The target is a HIRAN protein from Gammaproteobacteria, possibly a single domain of it. The site spans its N-terminal helical region, a nearby strand and a helix later in the chain, and mixes hydrophobic with charged side chains. The starting design is a 73-residue minibinder that meets this surface with three helices.

Target sequence: MKPWLLSLYPWLRLSVAAGRLTANRWLFRTRKRIFLQQSLLAGFQYYEARALWHRLRPGALVELRRNPENPVDRKAVEVYWRGHKLGHLPRTDNRVIAHLLDRGMKLRARIQALRTSENPWERVQVRVEWEK

Starting binder sequence: DKEAKEKLKEAQGAELVKSVEEQAKAGVSDETLKKRVKIFVKKMLRKIKRASASQFNALKLELSLDLKDIIMK

A model of the two together, with the target as the first chain:
């Protein structure tokens, strides 16, 4: 380890110890899919999800599409099921996923849960994973 | 939340140390590496500070990409 690293950032001493533990954890790197994020679907009421509700199932694959041209949110990440727009990731949860998609990462998304609710933003839960 | 942020910082710090050692072995000067490390650490700490728990795994991947872009060029 370069001594000047510890001079600049003394907290890195903890990382050196954690680095040895991380090396022992490399056996878990054989996982094909890594959980990234779970968030509720925003915009359910504005697109096709209501009409498709009876066809949606937990576990269904959905497609994440970047919409950098969105005038309200340049980090918009739209959610599609079989070509139908269901909504988008919430603004509060989309920055990192948008960045990963723009960097060309292979992400897999699926419906984690479906819930009947008066509030449309509570109806669909989306799970996003990195497909290594 | 505070504990999870500290663990993320530790894990990313370990990747940083490893990457600096690799780049030093590849012949990158200490002067160059110090500049790159300062840029990366500033970005990393800001992103971790702003993150919510729901974002931590995605953030780990984002920071690994940032590390490659900034340190390992």
């Amino acid at each position: 380890m370069k001594p000047w690293l510890l001079s600049l950032y003394p907290w890195l001493r903890l990382s050196v110890a954690a680095g040895r533990l991380t090396a022992n954890r490399w056996l878990f790197r054989t996982r094909k899919r890594i959980f990234l994020q779970q968030s509720l679907l925003a915009g359910f009421q504005y697109y096709e999800a209501r009409a498709l509700w009876h066809r949606l199932r937990p576990g269904a694959l959905v497609e994440l599409r970047r919409n950098p041209e969105n005038p309200v949110d340049r980090k918009a990440v739209e959610v599609y099921w079989r070509g139908h727009k269901l909504g988008h990731l919430p603004r509060t949860d989309n920055r990192v996923i948008a960045h990963l998609l723009d960097r060309g990462m292979k992400l897999r998304a699926r419906i984690q849960a479906l819930r009947t609710s008066e509030n449309p933003w509570e109806r669909v839960q989306v799970r996003v994973e990195w497909e290594k | 939340d505070k504990e999870a942020k500290e663990k993320l910082k530790e894990a990313q710090g370990a990747e940083l140390v490893k990457s600096v050692e690799e780049q030093a072995k590849a012949g990158v000067s200490d002067e160059t590496l110090k500049k790159r490390v300062k840029i990366f650490v500033k970005k990393m700490l800001r992103k971790i500070k702003r993150a919510s728990a729901s974002q931590f795994n995605a953030l780990k991947l984002e920071l690994s990409l940032d590390l490659k872009d900034i340190i390992m060029k």

Every structure and ranking here is a computed prediction, with no measured affinity behind it. Each variant is built on the best design so far and compared with it, and all changes are in the binder.

## Variant 1: D69A

D69A ranks about level with the starting design, which stays in place. Asp69, on binder helix 3, forms a salt bridge with target Arg103, whereas alanine makes no lasting contact. The bridge appears dispensable, perhaps because binder Asp66 pairs with the same arginine.

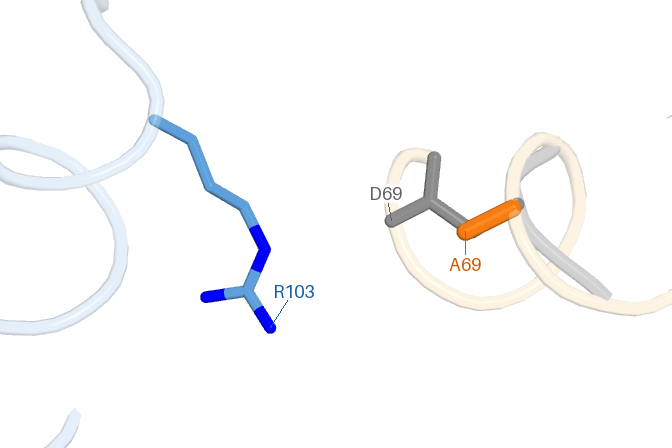
D69A beside target Arg103, with the old side chain gray, the new one orange and target residues blue. Here and below, any dashes link polar atoms that lie close in one sampled model; the description keeps to bonds found in a majority of the models.

## Variant 2: A58G + D69T

With A58G + D69T, the design ranks far lower and has no reliable predicted binding position. Binder Ala58 in helix 3 had rested against target Leu36 and Val96. Glycine removes that methyl group and tends to destabilize helices. Since position 69 tolerated alanine, glycine is the likelier cause, though threonine is not tested alone.

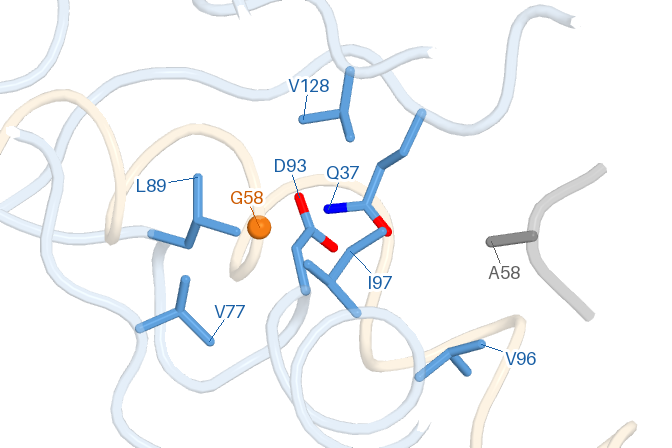
A58G laid onto the earlier design's pose, near target Gln37, Val96 and Ile97.

## Variant 3: D66L

D66L ranks much lower. In helix 3, the salt bridge to target Arg103 gives way to a leucine contact with target His99. The binder shifts, and its Lys9 and Glu10 lose their hold on target Trp11, Leu14 and Ser15. Although new contacts form elsewhere, Asp66 seems to help set the binder's position.

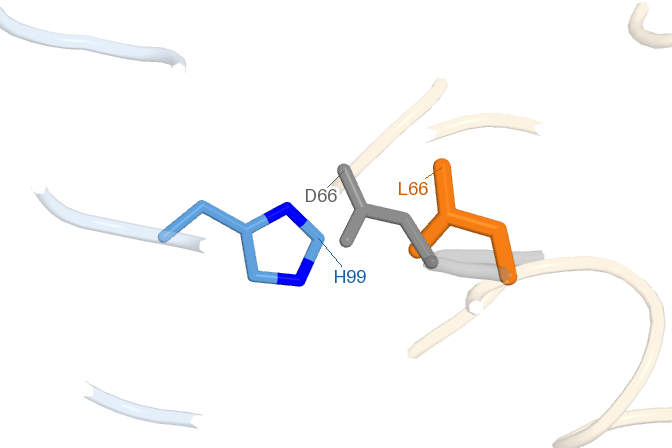
D66L near target His99, with the old binder laid onto the new pose.

## Variant 4: A24R + N57D

A24R + N57D ranks higher and becomes the best design so far. On helix 1, Arg24 lies against target Lys2, which alanine only grazed, despite their like charges. On helix 3, Asp57 gives up asparagine's hydrogen bond to the backbone of target Phe35 but rests against both Phe35 and Leu36.

Binder Ser54 gains a hydrogen bond to target Asp93, while hydrogen bonds to target Met1 and Trp4 disappear. These mixed effects do not clearly explain the gain, and neither change can be credited alone.

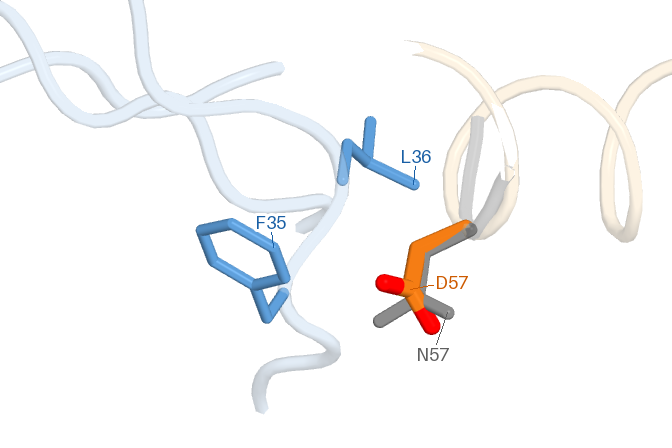
N57D beside target Phe35 and Leu36.

## Variant 5: V20E

V20E falls far lower in the ranking, and the complex can no longer be modelled with confidence. At this stage, binder Val20 in helix 1 only brushes target Lys2 and Trp4. Even so, a longer, charged side chain may fit poorly beside the tryptophan ring.

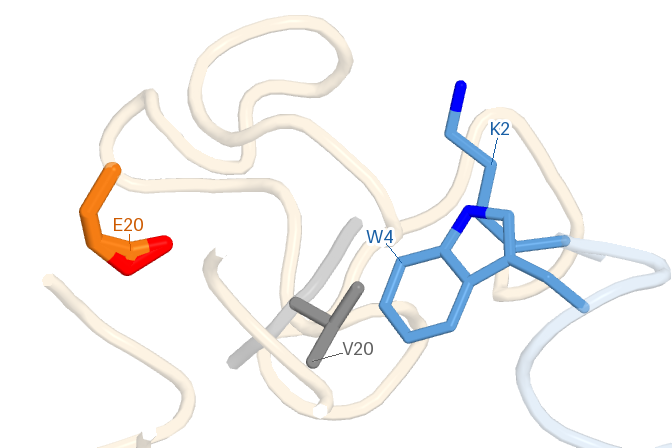
V20E laid onto the earlier design's pose, near target Lys2 and Trp4.

## Variant 6: A14K

A14K leaves the ranking essentially unchanged and is not kept. Like alanine, this helix 1 lysine touches target Ser15, and it adds a hydrogen bond involving the backbone. Binder Gln55 gains contact with target Val96, but binder Val17 loses target Met1 and Leu12, so the effects may cancel.

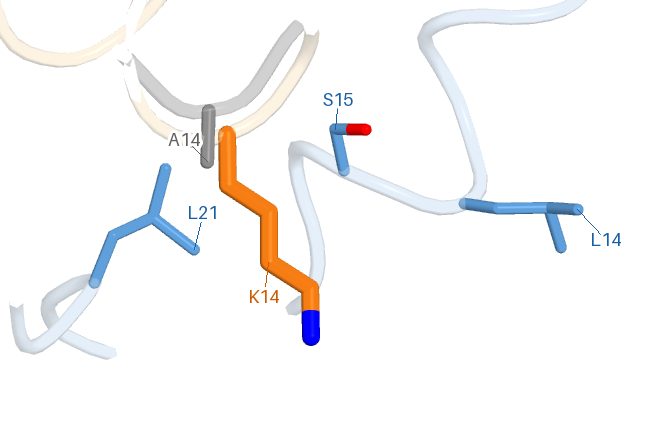
A14K with target Leu14, Ser15 and Leu21.

## Variant 7: L65W

L65W ranks far lower. Binder Leu65 in helix 3 touches target Arg103 and Met105, while tryptophan keeps only Arg103. Binder Asp57 also leaves target Phe35 and Leu36 for Phe28, Arg31 and Ile34. The bulky ring probably pushes the helix out of its seat.

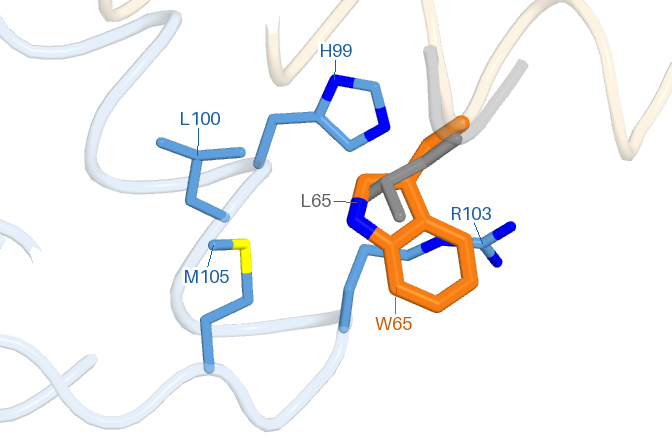
L65W among target His99, Leu100, Arg103 and Met105.

## Variant 8: V37I

The ranking holds about steady with V37I, so valine stays. Both side chains reach from helix 2 to target Trp4, Leu5 and Tyr9. This hydrophobic patch seems to accept an extra carbon without rewarding it.

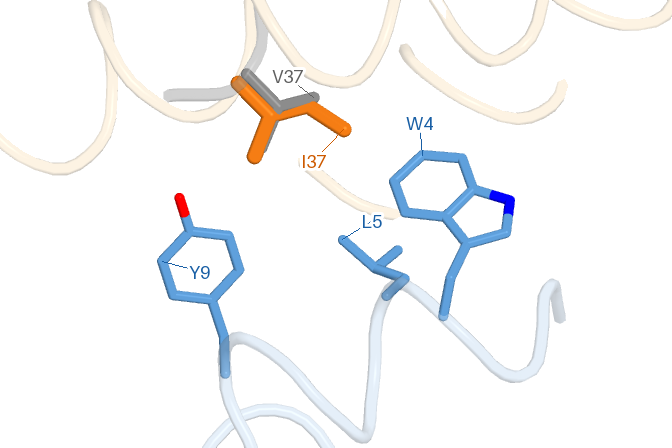
V37I against target Trp4, Leu5 and Tyr9.

## Variant 9: A11S + A58V

A11S + A58V ranks much lower, leaving the binder's placement uncertain. Binder Ala11 in helix 1 had only a glancing contact with target Arg25. Binder Ala58 sat against target Leu36 and Val96, with a backbone-to-backbone hydrogen bond to Leu36. Branched valine may crowd this close approach, although serine could also contribute.

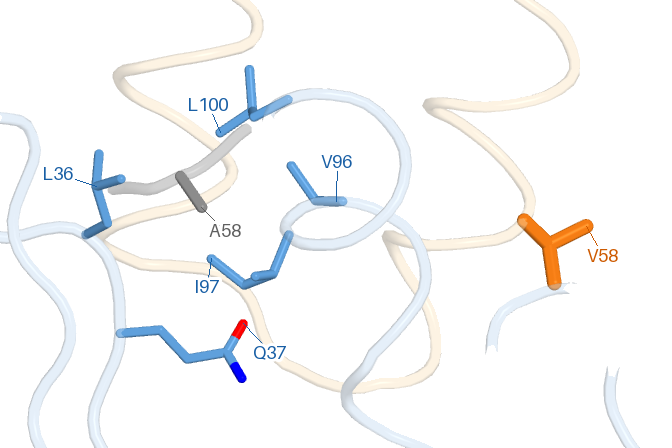
A58V laid onto the earlier design's pose, near target Leu36, Val96 and Leu100.

## Variant 10: D30F

D30F ranks about the same and is set aside. This helix 2 position loses its salt bridge to target Lys2 but still touches Trp4, and binder Val20 regains target Leu5. Hydrophobic contact may make up for the lost charge pair.

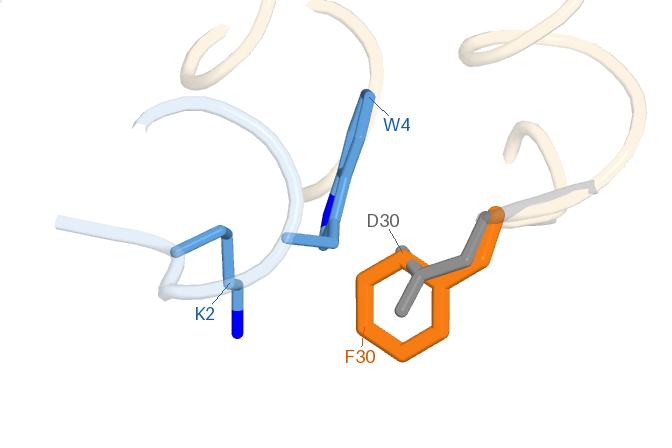
D30F beside target Lys2 and Trp4.

## Variant 11: K38E + Q55N

Together, K38E + Q55N rank lower. Binder Lys38 in helix 2 lay along target Leu8, whereas glutamate only skims Tyr9. In helix 3, the shorter Asn55 loses glutamine's hydrogen bond to the backbone of target Thr92. Either loss could account for the decline.

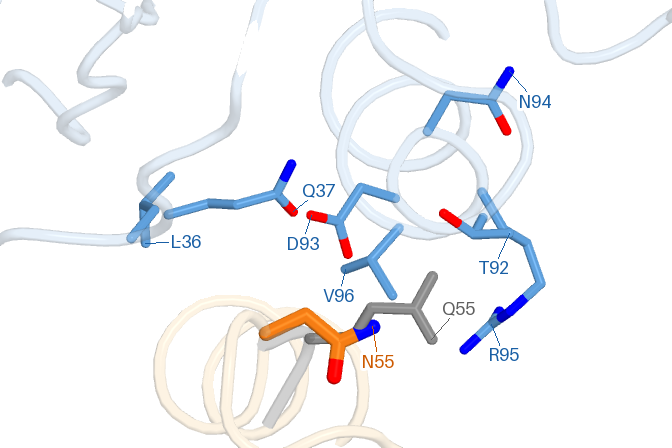
Q55N near target Leu36, Gln37, Thr92 and Val96.

## Variant 12: E10K + L65A

E10K + L65A ranks far lower, and no dependable arrangement of the complex emerges. Binder Glu10 in helix 1 had touched target Leu14 and Ala18, with a backbone hydrogen bond to Ser15. Binder Leu65 had covered target Arg103 and Met105. The charge reversal, the shortened side chain or both could be responsible.

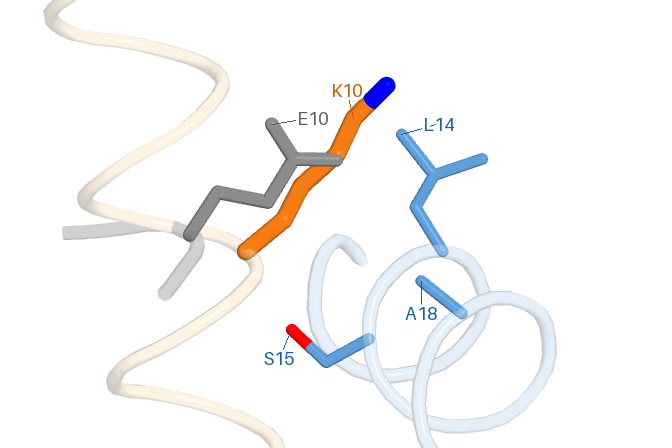
E10K with target Leu14, Ser15 and Ala18.

## Variant 13: A58M

On its own, A58M ranks far lower, and the binder cannot be placed confidently. Methionine is hydrophobic, but probably too long for the space alanine occupies between target Leu36 and Val96. With the glycine and valine variants, this suggests a helix-friendly methyl group is the best fit.

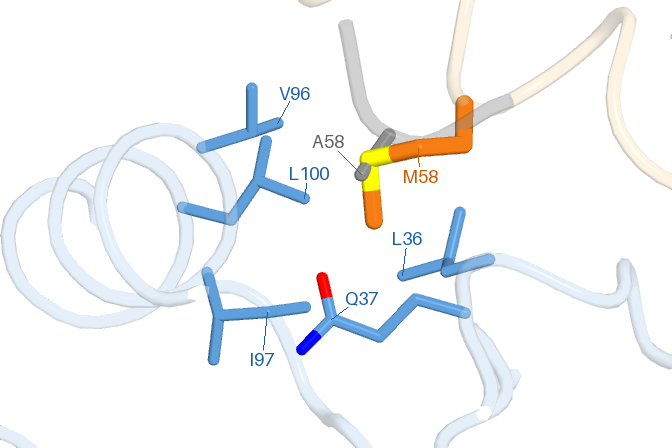
A58M among target Leu36, Val96, Ile97 and Leu100.

## Variant 14: Q55E

Q55E ranks higher and takes over as the best design so far. Glutamine bonded to the backbone of target Thr92. Glutamate instead hydrogen-bonds to the backbone of target Arg95 and Val96, and lies against Asp93 and Val96. Binder Ser52 now bonds to Thr92.

Backbone NH groups at the start of a helix are good partners for a carboxylate. Such capping plausibly outweighs both the like charge of target Asp93 and the lost salt bridge between binder Glu62 and target Arg95.

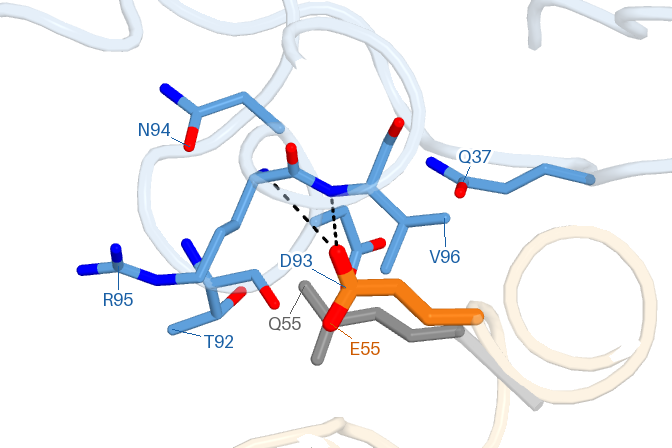
Q55E near target Thr92, Asp93, Arg95 and Val96.

## Variant 15: V20W + D30I

V20W + D30I drops to a much lower rank, with no trustworthy model of binding. Binder Val20 had nestled against target Trp4 and Leu5, while binder Asp30 made a salt bridge to target Lys2 and a hydrogen bond to Trp4. Position 30 accepted phenylalanine earlier, so crowding by tryptophan is a reasonable suspicion, though unproven.

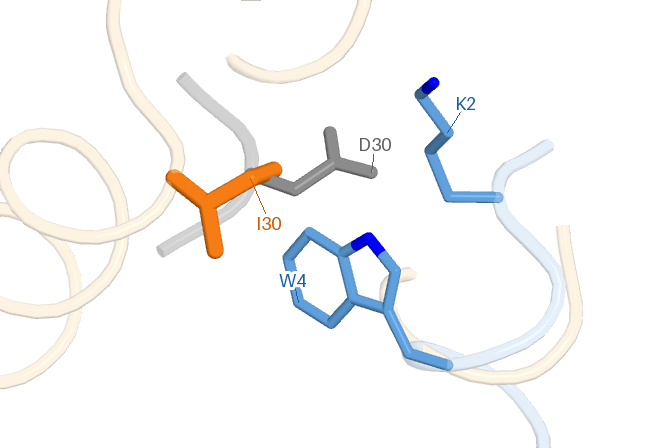
D30I laid onto the earlier design's pose, near target Lys2 and Trp4.

## Variant 16: D66W + D69R

D66W + D69R ranks far lower, and the predicted docking becomes unreliable. Both binder aspartates had paired with target Arg103. The changes remove those bridges and bring in bulk and a potentially repelling charge. This fits the earlier result for Asp66, without separating the two effects.

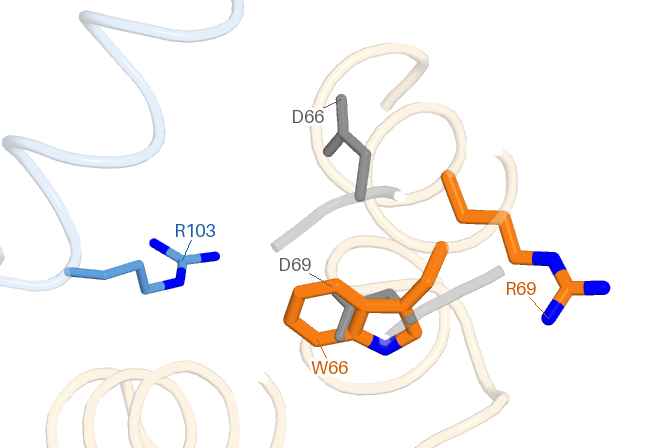
D66W + D69R beside target Arg103.

## Variant 17: V41K + E55Q

V41K + E55Q ranks lower and is not adopted. In helix 2, Lys41 trades valine's contact with target Tyr9 for Leu8 and Trp11, hydrogen-bonding to the Leu8 backbone. Binder Gln55 returns to target Thr92, giving up the bonds to Arg95 and Val96. Reversing the earlier gain probably explains some of the decline, while lysine's share is unknown.

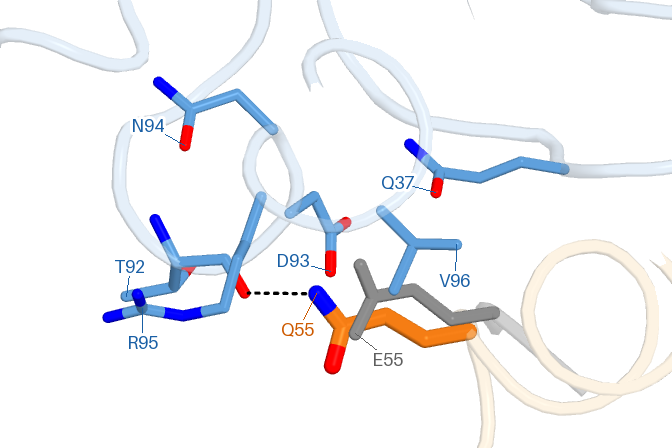
E55Q near target Thr92, Asp93, Arg95 and Val96.

## The resulting design

The best design overall is variant 14, carrying A24R + Q55E + N57D. It ranks far higher than the starting design, and its interface is predicted with confidence.

Final binder sequence: DKEAKEKLKEAQGAELVKSVEEQRKAGVSDETLKKRVKIFVKKMLRKIKRASASEFDALKLELSLDLKDIIMK

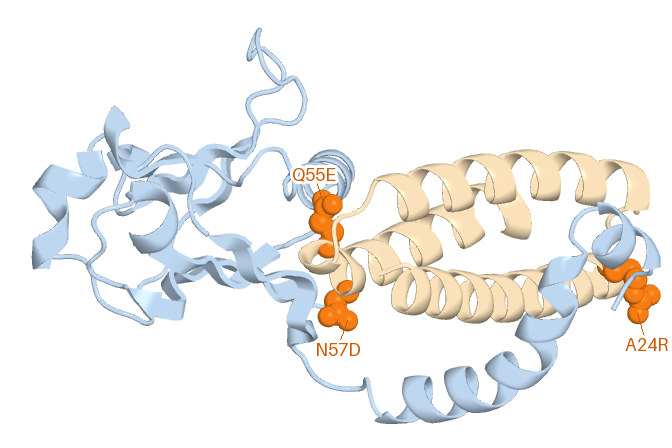
The whole final complex, with the target pale blue, the binder pale orange and side chains that differ from the start as orange spheres.

## What this target wants from a binder

The predictions favor a closely fitted helix 3. They prefer binder Ala58 against target Leu36 and Val96, a medium-sized hydrophobic Leu65 against target Met105 and Arg103, and acidic Asp66 paired with Arg103. Between these, binder Leu61 covers target Leu36, Leu100, Met105 and Trp130, though it is never varied. Binder Glu55 is favored for its bonds to the backbone of target Arg95 and Val96, while binder Arg24 and Asp57 are supported only as a pair.

At the target's N-terminal patch around Trp4, Leu5 and Tyr9, the models favor compact hydrophobic side chains: valine at binder position 20, and valine or isoleucine at 37. Binder positions 14, 30 and 69 each tolerate a quite different residue.

The predictions argue against enlarging binder positions 58 or 65, placing glutamate at 20, or replacing the acid at 66 with a hydrophobic group. Here, matching the available space appears to matter more than adding hydrophobic bulk.